# Reading a Nanobody Interface, One Replacement at a Time

The target is a TIGR03067 domain-containing protein from a Bacteroidota bacterium.

Target sequence, numbered sequentially from the first residue shown: MKLDGSWNAVDAQLGGQHIDEQYISEITLVVQNDNYESIFGGKIDKGTVKYFPYSIPMAVDMAATEGPNSGKIIKAIYKSSGGYLFVCYNITEGDRPKTFVSTPENQFYLVRYKRAQK

Starting nanobody, numbered the same way: QVQLQESGGGLVQAGDSLRLSCAASGRTSPFMIMGWFRQAPGKEREFVAASQVNTKYADSVKGRFTISRNNAKNTVYLQMNSLKPEDTAVYYCVAGYYIGAQISDDEDFYDYWGQGTQVTVSS

Here is the predicted structure of the unmutated complex.
């Protein structure tokens, strides 16, 4: 399963705290041909994706080449469930998440996306 | 919009400590990156420290300054220990939005700026 498409956040957590609804509309992810653009608060990260489709959970690395995270690799896991895409990112450049749980202790960024309609 | 109000500046002697506060109001979020820049007379603005899920410090203040937050009050603090005359500057509270692996020290990544508070360290 690849992440290709345009995705709008419907919910997100950072460090176990939900991101306020007024900011959710500013969170998007676009993936095309192993390239991504991620937007939060009007800031754009761009880079490449590398898939680990046989990992359990399925995993992806997002290597930023432009934007605030340029030169960094963000390790994540993902799944499709209930018509949504879930992505759990470790934005601290630490170890890949093993579960789709955001807590104050792990500081994971967990996003629930829906596919953007044309 | 977000408004930032600094407080806690003043005149101290070298070796003293001082704690700056910055309260955010308006369209705030506990997930904003909040931090501090400073500008000494005749110099360019420079990054001091910022905080979100992690923290970043300028090399010149590492080990002496500590940034902390109270998310319930939308307030960021800068504890400044072992102050030196070269720390004399106007200190600006800053805030911005992005989610990333590392906090940026580029002023262009911070959308909101306070009016500044003067810190003067006498020898």
């Amino acid at each position: 399963m690849k992440l290709d498409g345009s995705w709008n956040a419907v919910d997100a957590q950072l460090g176990g705290q939900h991101i306020d609804e007024q900011y959710i509309s500013e969170i998007t992810l676009v993936v095309q041909n192993d390239n991504y653009e991620s937007i939060f608060g009007g800031k754009i990260d761009k880079g490449t994706v590398k898939y680990f489709p046989y990992s359990i959970p399925m995993a992806v690395d997002m290597a930023a080449t432009e934007g605030p995270n340029s030169g960094k690799i963000i390790k994540a896991i993902y799944k499709s469930s209930g018509g949504y895409l879930f992505v759990c990112y470790n934005i601290t450049e630490g170890d890949r998440p093993k579960t789709f749980v955001s807590t104050p202790e792990n500081q994971f960024y967990l996003v629930r996306y829906k596919r953007a309609q044309k | 919009q977000v408004q930032l109000q600094e407080s806690g500046g003043g005149l101290v002697q070298a070796g003293d400590s001082l704690r700056l506060s910055c309260a955010a109001s308006g369209r705030t979020s506990p997930f904003m990156i909040m931090g501090w820049f400073r500008q000494a007379p005749g110099k360019e603005r420079e990054f001091v420290a910022a905080s979100q899920v992690n923290t970043k410090y300028a090399d010149s203040v590492k080990g002496r300054f500590t940034i902390s937050r109270n998310n319930a009050k939308n307030t960021v603090y800068l504890q400044m220990n072992s102050l030196k005359p070269e720390d004399t500057a106007v200190y600006y509270c800053v805030a911005g939005y992005y989610i990333g692996a590392q906090i940026s020290d580029d002023e262009d990544f911070y959308d909101y700026w306070g009016q500044g508070t003067q810190v003067t360290v006498s020898s």

Every structure and every binding outcome below is computed; nothing here has been measured.

## 1. Gln102 to Asn

The first design changes one residue in the binder's third loop (CDR3). The starting complex has no settled predicted structure, so we cannot say what Gln102 touches.

If the binder is edited by this replacement, it is predicted to bind the target more strongly, and the design becomes the reference. The Asn102 side chain hydrogen-bonds to the backbone of target Pro68 and Ser70, its own backbone bonds to Asn69, and it rests against Asn69 and Lys72. Probably the shorter amide suits this polar stretch of the target.

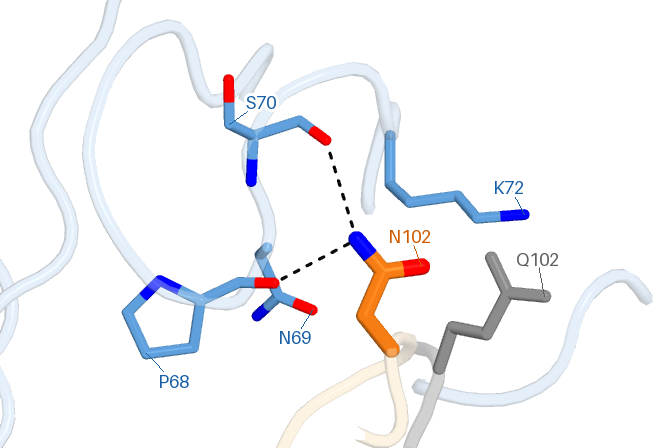
Gln102 to Asn in close-up, with the old side chain gray, the new one orange, and target residues Pro68, Asn69, Ser70 and Lys72 blue. In every panel, a dashed line is a polar contact in that particular model; some don't hold up in repeat predictions, and the text doesn't count them.

## 2. Phe31 to Val, with Tyr97 to Phe

Phe31, in the first loop (CDR1), lies against target Leu14, Gln17, His18 and Ile19. Tyr97, in CDR3, hydrogen-bonds to target Tyr23 and rests on Tyr23 and Phe40.

Predicted affinity for the target, with the Asn102 design as reference, increases. This pair is carried forward. Val31 now sits against Ile19, Tyr23 and Phe40. Phe97 keeps Tyr23, and its backbone bonds to Lys43. A likely reason is that both new side chains are purely nonpolar in a largely nonpolar area, though the pair does not show which one matters.

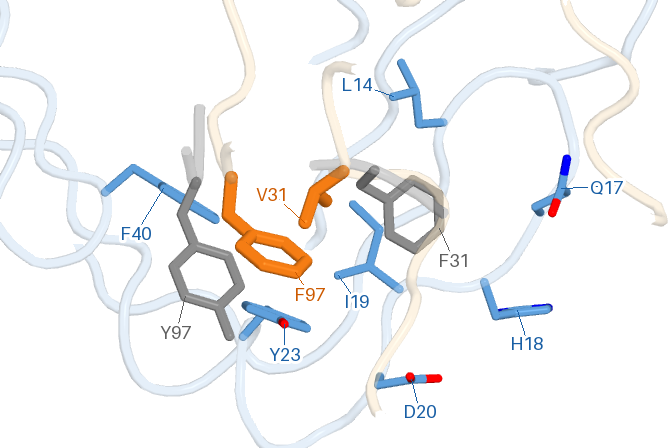
Phe31 to Val and Tyr97 to Phe, with target residues Leu14, Gln17, His18, Ile19, Asp20, Tyr23 and Phe40.

## 3. Val31 to Ile, Phe97 to Arg, Ala101 to Val

Val31 and Phe97 have the contacts just described. Ala101, also in CDR3, bonds through its backbone to target Asn69 and touches Lys72.

Here is the predicted call for this trio: binding is down, and the reference stays as it was. Ile31 loses lasting contact with the target. Arg97 stays on Tyr23 and forms a salt bridge with Glu26, but the backbone bond to Lys43 is gone. Val101 keeps its bond to Asn69 and reaches Ile74, Ile91 and Glu93 as well as Lys72. Perhaps a charged side chain at 97 costs more among nonpolar neighbors than its salt bridge returns.

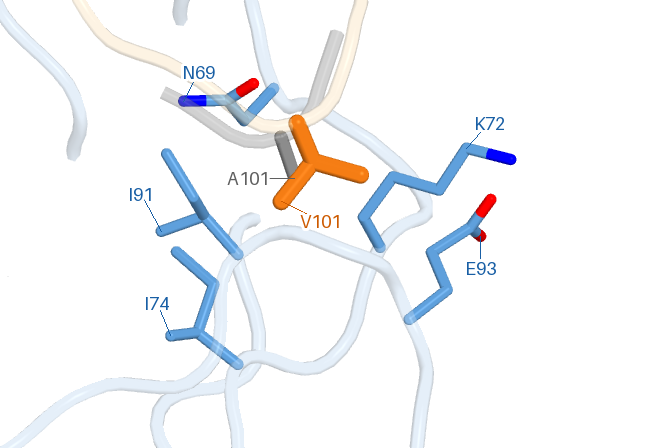
Ala101 to Val, with target residues Asn69, Lys72, Ile74, Ile91 and Glu93.

## 4. Phe97 to Tyr, Ala101 to Phe, Phe109 to Ile

Phe97 and Ala101 start from the reference contacts above. Phe109, late in CDR3, rests on target Lys43 and Pro68.

This trio was evaluated for its effect on binding to the target, and the predicted call is unfavorable. The reference is kept. Tyr97 touches Tyr23 and Phe40, Phe101 covers Asn69, Ile74 and Ile91, and Ile109 holds the same two neighbors as before. However, the backbone bonds from 97 to Lys43 and from 101 to Asn69 disappear, which may explain the drop.

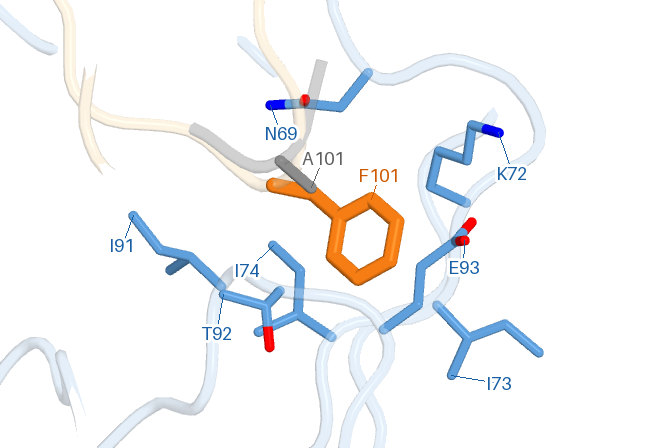
Ala101 to Phe, with target residues Asn69, Lys72, Ile73, Ile74, Ile91, Thr92 and Glu93.

## 5. Val31 to Trp, with Asn54 to Thr

Val31 lies against target Ile19, Tyr23 and Phe40. The side chain of Asn54, in the second loop (CDR2), hydrogen-bonds to the backbone of Ile91.

If the binder is edited by these two replacements, it is predicted to bind the target much less strongly, so the reference does not change. Trp31 keeps its neighbors and adds Leu14, so contact at 31 is not what is missing. Thr54 loses the bond to Ile91 and only grazes Thr92. Elsewhere, Phe97 loses its bond to Lys43 and Tyr98 its bond to Asp45. These lost polar links are the likelier cause.

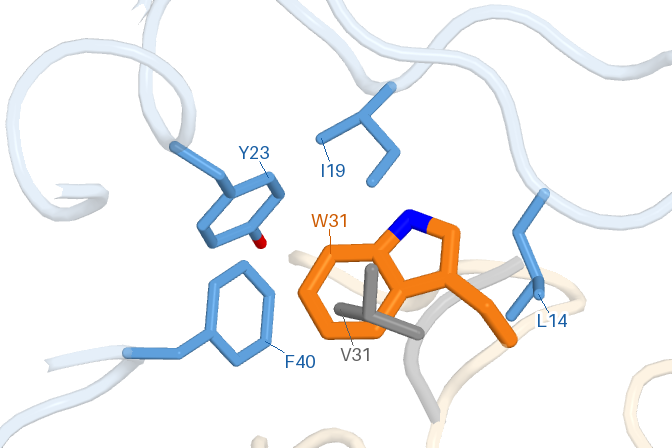
Val31 to Trp, with target residues Leu14, Ile19, Tyr23 and Phe40.

## 6. Phe97 to Met, Tyr98 to Lys, Phe109 to Trp

Phe97 and Phe109 are as in the reference. Tyr98, in CDR3, rests on target Lys43, Pro68 and Asn69 and hydrogen-bonds to Asp45 and Asn69.

Predicted affinity for the target, relative to the reference, decreases sharply, and the trio is dropped. Met97 touches Tyr23 and Phe40, and Trp109 keeps Lys43 and Pro68. Lys98 moves to Gly41 and Lys43, bonding to the backbone of Gly41 and giving up Asp45, Pro68 and Asn69. One plausible cost is the positive charge of Lys98 beside the target's own Lys43.

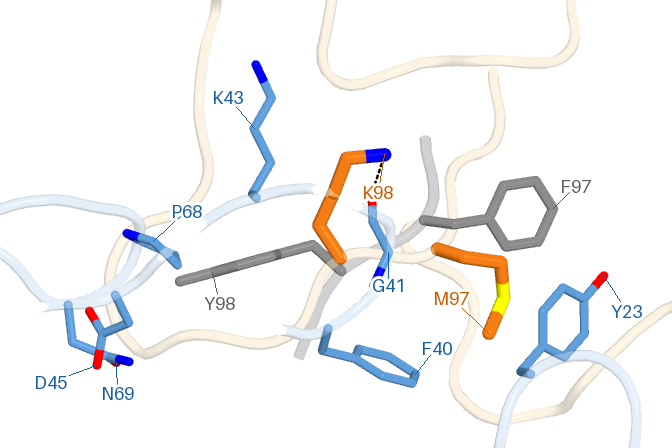
Phe97 to Met and Tyr98 to Lys, with target residues Tyr23, Phe40, Gly41, Lys43, Asp45, Pro68 and Asn69.

## 7. Ser29 to Arg, with Asn54 to Arg

Ser29, in CDR1, touches target Tyr23. Asn54 bonds to the backbone of Ile91.

Here is the predicted call for this pair: binding is far down, and the reference stands. The model gives no settled placement for this complex, so there are no new contacts to read and no contact-based explanation to offer.

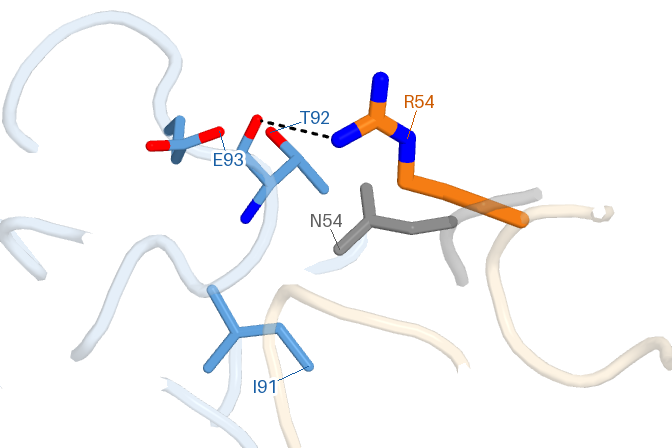
Asn54 to Arg, with target residues Ile91, Thr92 and Glu93.

## 8. Ser29 to Arg, with Pro30 to Gly

Ser29 touches target Tyr23, and its CDR1 neighbor Pro30 lies against Gln17.

This pair was evaluated for its effect on binding to the target, and the predicted call is unfavorable. The reference remains. Arg29 and target Asp20 bond backbone to backbone, while Gly30 makes only slight contact with Ile19 and Asp20. Binder Arg27 gains a salt bridge with Asp20, but Asn54 loses its bond to Ile91 and Val31 leaves Phe40. Perhaps the new polar links do not repay those losses.

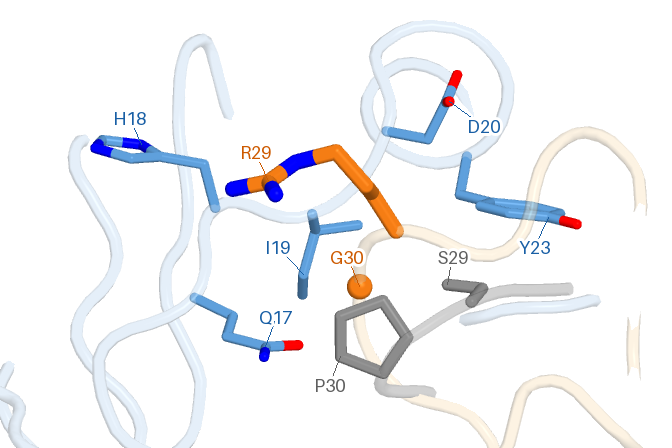
Ser29 to Arg and Pro30 to Gly, with target residues Gln17, His18, Ile19, Asp20 and Tyr23.

## 9. Pro30 to Gly, with Ala101 to Val

Pro30 lies against target Gln17. Ala101 touches Lys72 and holds Asn69 through its backbone.

If the binder is edited by this pair, it is predicted to bind the target more strongly, and the design becomes the new reference. Gly30 has only a faint contact with Gln17. Val101 keeps the Asn69 bond and spreads over Lys72, Ile74, Ile91 and Glu93. The added nonpolar contact with the two isoleucines is a reasonable explanation, but Gly30 may contribute too.

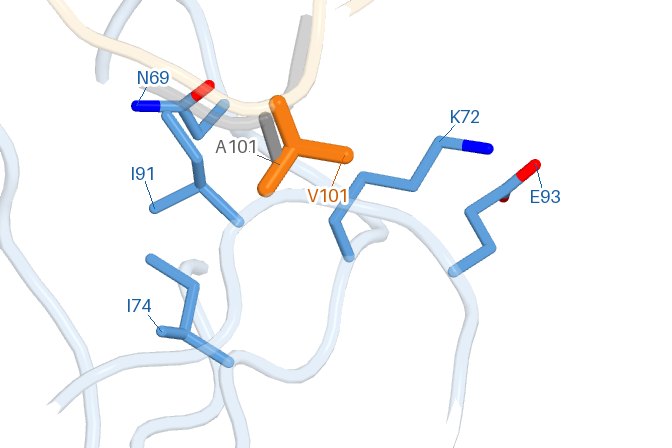
Ala101 to Val, with target residues Asn69, Lys72, Ile74, Ile91 and Glu93.

## 10. Arg27 to Glu, Gly30 to Pro, Ile99 to Leu

In CDR1, Arg27 lightly touches target Asp20 and Gln22, and Gly30 lightly touches Gln17. Ile99, in CDR3, lies against Leu14, Ile19, Gly41 and Tyr109, with a backbone-to-backbone bond to Gly41.

Predicted affinity for the target, relative to the reference, decreases, and the trio is set aside. Glu27 bonds through its backbone to Tyr23, and Pro30 returns to Gln17. Leu99 shifts to Phe40, Ile91 and Tyr109, trading the Gly41 bond for one to Asn69. One possible cost is a negative charge at 27, close to the target's Asp20.

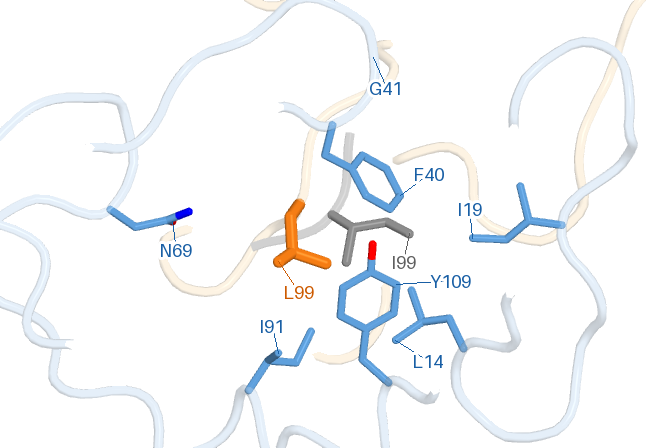
Ile99 to Leu, with target residues Leu14, Ile19, Phe40, Gly41, Asn69, Ile91 and Tyr109.

## 11. Ser29 to Arg, Met32 to Ile, Gln52 to Gly

In CDR1, Ser29 now brushes target His18, Ile19 and Asp20, and Met32 brushes Tyr23. Gln52, in CDR2, rests on Leu14.

Here is the predicted call for this trio: binding is down, with no change of reference. Arg29 settles against Asp20 and Ile32 reaches Leu14. Gly52 touches nothing lasting, and Val31 loses Leu14 and Ile19. Glycine has no side chain to cover Leu14, which may be part of the cost.

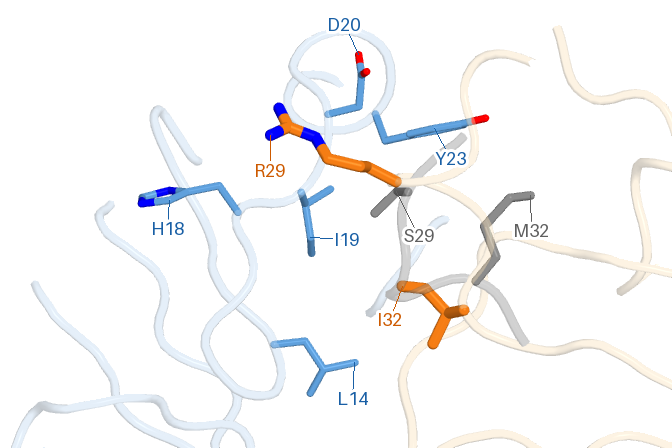
Ser29 to Arg and Met32 to Ile, with target residues Leu14, His18, Ile19, Asp20 and Tyr23.

## 12. Ser29 to Arg

This design makes the Ser29 replacement alone. The old serine only brushes target His18, Ile19 and Asp20.

The replacement was evaluated for its effect on binding to the target, and the predicted call is neutral, so the reference is kept. Arg29 rests on Asp20, and binder Tyr112 gains a hydrogen bond to Tyr23, while Val31 again loses Leu14 and Ile19. Gains and losses seem to cancel. This suggests that the drop in design 11 comes from Ile32, Gly52 or both.

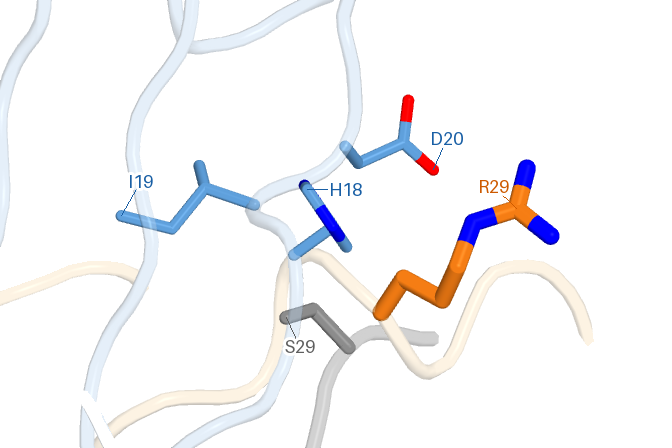
Ser29 to Arg, with target residues His18, Ile19 and Asp20.

## 13. Phe97 to Tyr, with Tyr98 to Lys

In the current reference, Phe97 lies against target Ile19, Tyr23, Gly41 and Gly42. Tyr98 rests on Lys43 and Pro68 and bonds to Asn69.

If the binder is edited by this pair, it is predicted to bind the target much less strongly, and the reference holds. No settled complex emerges, so the new contacts are unknown. As in design 6, a lysine at 98 would bring positive charge toward Lys43, a plausible penalty.

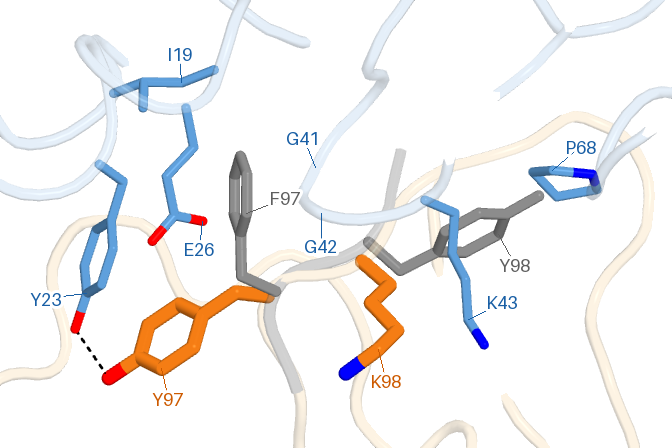
Phe97 to Tyr and Tyr98 to Lys, with target residues Ile19, Tyr23, Glu26, Gly41, Gly42, Lys43 and Pro68.

## 14. Tyr98 to Lys, with Ile99 to Thr

Tyr98 has the contacts just given. Ile99 lies against target Leu14, Ile19, Gly41 and Tyr109 and shares a backbone bond with Gly41.

Predicted affinity for the target, relative to the reference, decreases sharply, and the pair is not kept. Again the complex has no dependable structure. Threonine is smaller and more polar than isoleucine, which may suit this mostly nonpolar site poorly, but Lys98 changes at the same time.

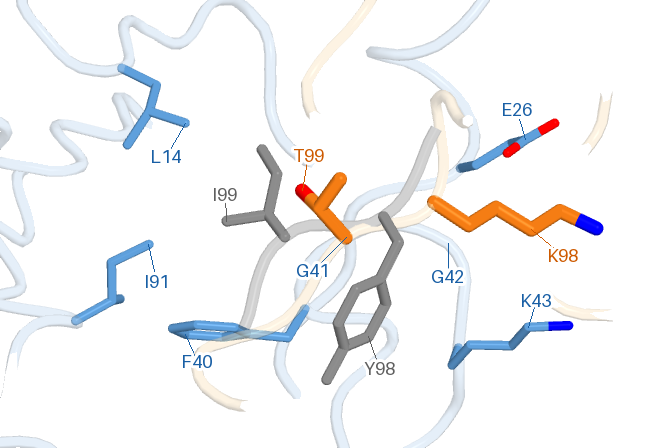
Tyr98 to Lys and Ile99 to Thr, laid onto the earlier design's pose, with target residues Leu14, Glu26, Phe40, Gly41, Gly42, Lys43 and Ile91.

## 15. Asn54 to Arg, Gly96 to Ala, Asp106 to Arg

Asn54 bonds to the backbone of target Ile91. Gly96 and Asp106, both in CDR3, have no lasting contact with the target.

Here is the predicted call for this trio: binding is up, and the design becomes the reference. Arg54 forms a salt bridge with Glu93, despite lying near the like-charged Lys72. Ala96 grazes Lys43, and Arg106 still touches nothing. Binder Arg27 also gains a salt bridge with Glu26. The new pairings of opposite charge may drive the gain, though the three replacements are not separated.

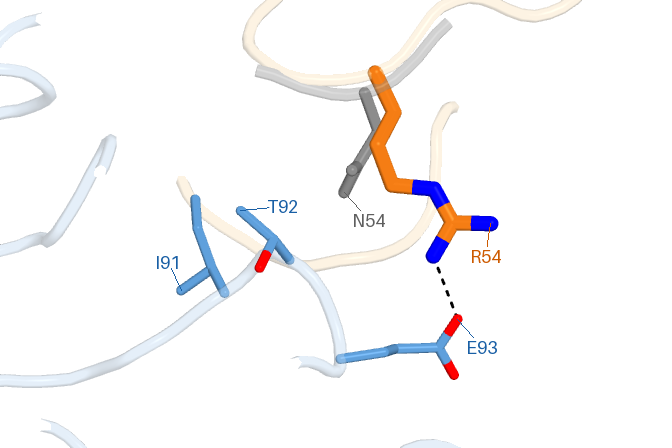
Asn54 to Arg, with target residues Ile91, Thr92 and Glu93.

## 16. Phe97 to Leu, with Gly100 to Arg

Phe97 now lies against target Ile19, Tyr23, Ile27 and Phe40. Gly100, also in CDR3, lightly touches Asn69 and Ile91.

This pair was evaluated for its effect on binding to the target, and the predicted call is strongly unfavorable. The reference survives. No reliable complex is predicted. Leucine lacks the aromatic ring that phenylalanine offers Tyr23 and Phe40, a possible factor, but the bulky, charged Arg100 could equally be responsible.

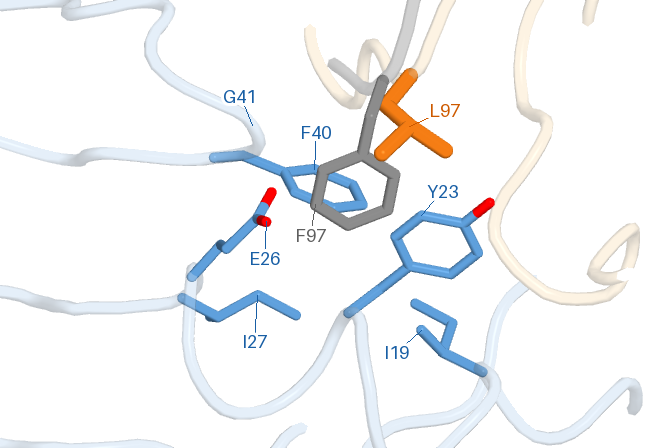
Phe97 to Leu, with target residues Ile19, Tyr23, Glu26, Ile27, Phe40 and Gly41.

## 17. Ala96 to Gly, with Asp111 to Glu

Ala96 grazes target Lys43, and Asp111, near the end of CDR3, forms a salt bridge with the same lysine.

If the binder is edited by this pair, it is predicted to bind the target much less strongly, and the reference is unchanged. Gly96 makes no lasting contact, yet Glu111 preserves the salt bridge. Phe97 leaves Ile19, Gln52 leaves Leu14, and Thr28 loses its backbone bond to Gln22. These modest shifts do not clearly explain so large a drop.

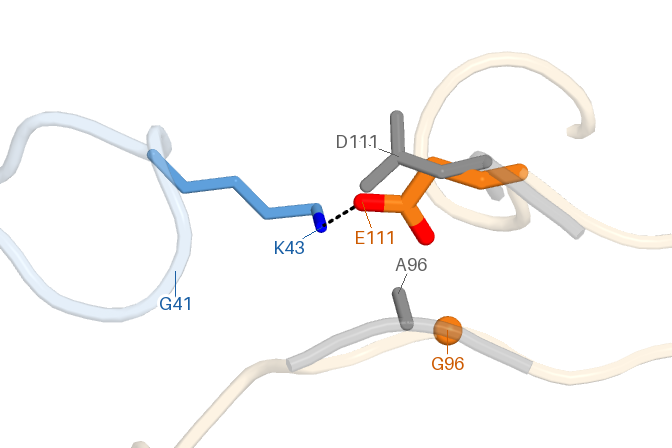
Ala96 to Gly and Asp111 to Glu, with target residues Gly41 and Lys43.

## 18. Ile99 to Lys

The last design changes one CDR3 residue. Ile99 lies against target Phe40 and Tyr109.

Predicted affinity for the target, relative to the reference, decreases sharply, and the replacement is rejected. The model finds no settled complex. The likely reason is a positive charge placed where the isoleucine meets two aromatic residues.

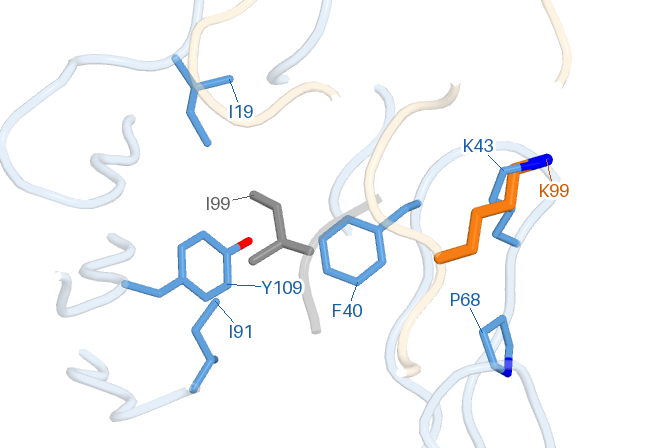
Ile99 to Lys, laid onto the earlier design's pose, with target residues Ile19, Phe40, Lys43, Pro68, Ile91 and Tyr109.

## The best design overall

Design 15 finishes as the best, with predicted binding far stronger than that of the starting nanobody. It carries Gly30, Val31, Arg54, Phe97, Ala96, Val101, Asn102 and Arg106.

Final sequence: QVQLQESGGGLVQAGDSLRLSCAASGRTSGVMIMGWFRQAPGKEREFVAASQVRTKYADSVKGRFTISRNNAKNTVYLQMNSLKPEDTAVYYCVAAFYIGVNISDREDFYDYWGQGTQVTVSS

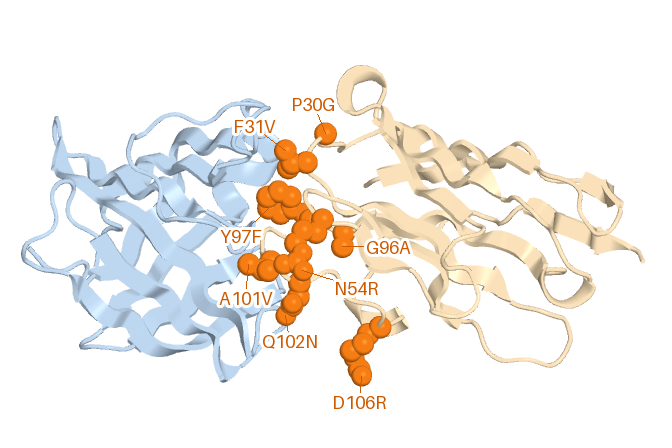
The whole final complex, with the target pale blue, the binder pale orange, and the side chains that differ from the start shown as orange spheres.

## What this target wants from a binder

The predictions favor a nonpolar center with polar and charged contacts around it. At 97, phenylalanine serves best, facing target Ile19, Tyr23, Ile27 and Phe40. Tyrosine, arginine, methionine and leucine all appear in weaker designs, though always with other changes. At 99, isoleucine is favored beside Phe40 and Tyr109. Lysine fails there on its own, while leucine and threonine fail only in company.

Position 101 favors valine, which reaches Ile74 and Ile91. It appears in one losing trio as well as the winning pair, so the support is good but not clean. Position 31 favors a modest nonpolar side chain, and valine outlasts isoleucine and tryptophan, each tested in combination.

Around this center, Asn102 is the clearest polar lesson, since it improves predicted binding by itself at Pro68, Asn69 and Ser70. Tyr98 is worth keeping near Lys43, Asp45 and Asn69; all three designs with lysine there fall sharply, each with a partner change. Asp111 pairs with Lys43, and Arg27 with Glu26. Arg54 can pair with Glu93, but it also appears in one design that fails badly, so its value may depend on its surroundings. Position 29 tolerates arginine without gaining from it.

What to avoid, on these predictions, is positive charge at 98 or 99, and trading away the backbone bonds to Lys43 and Asn69 for extra bulk.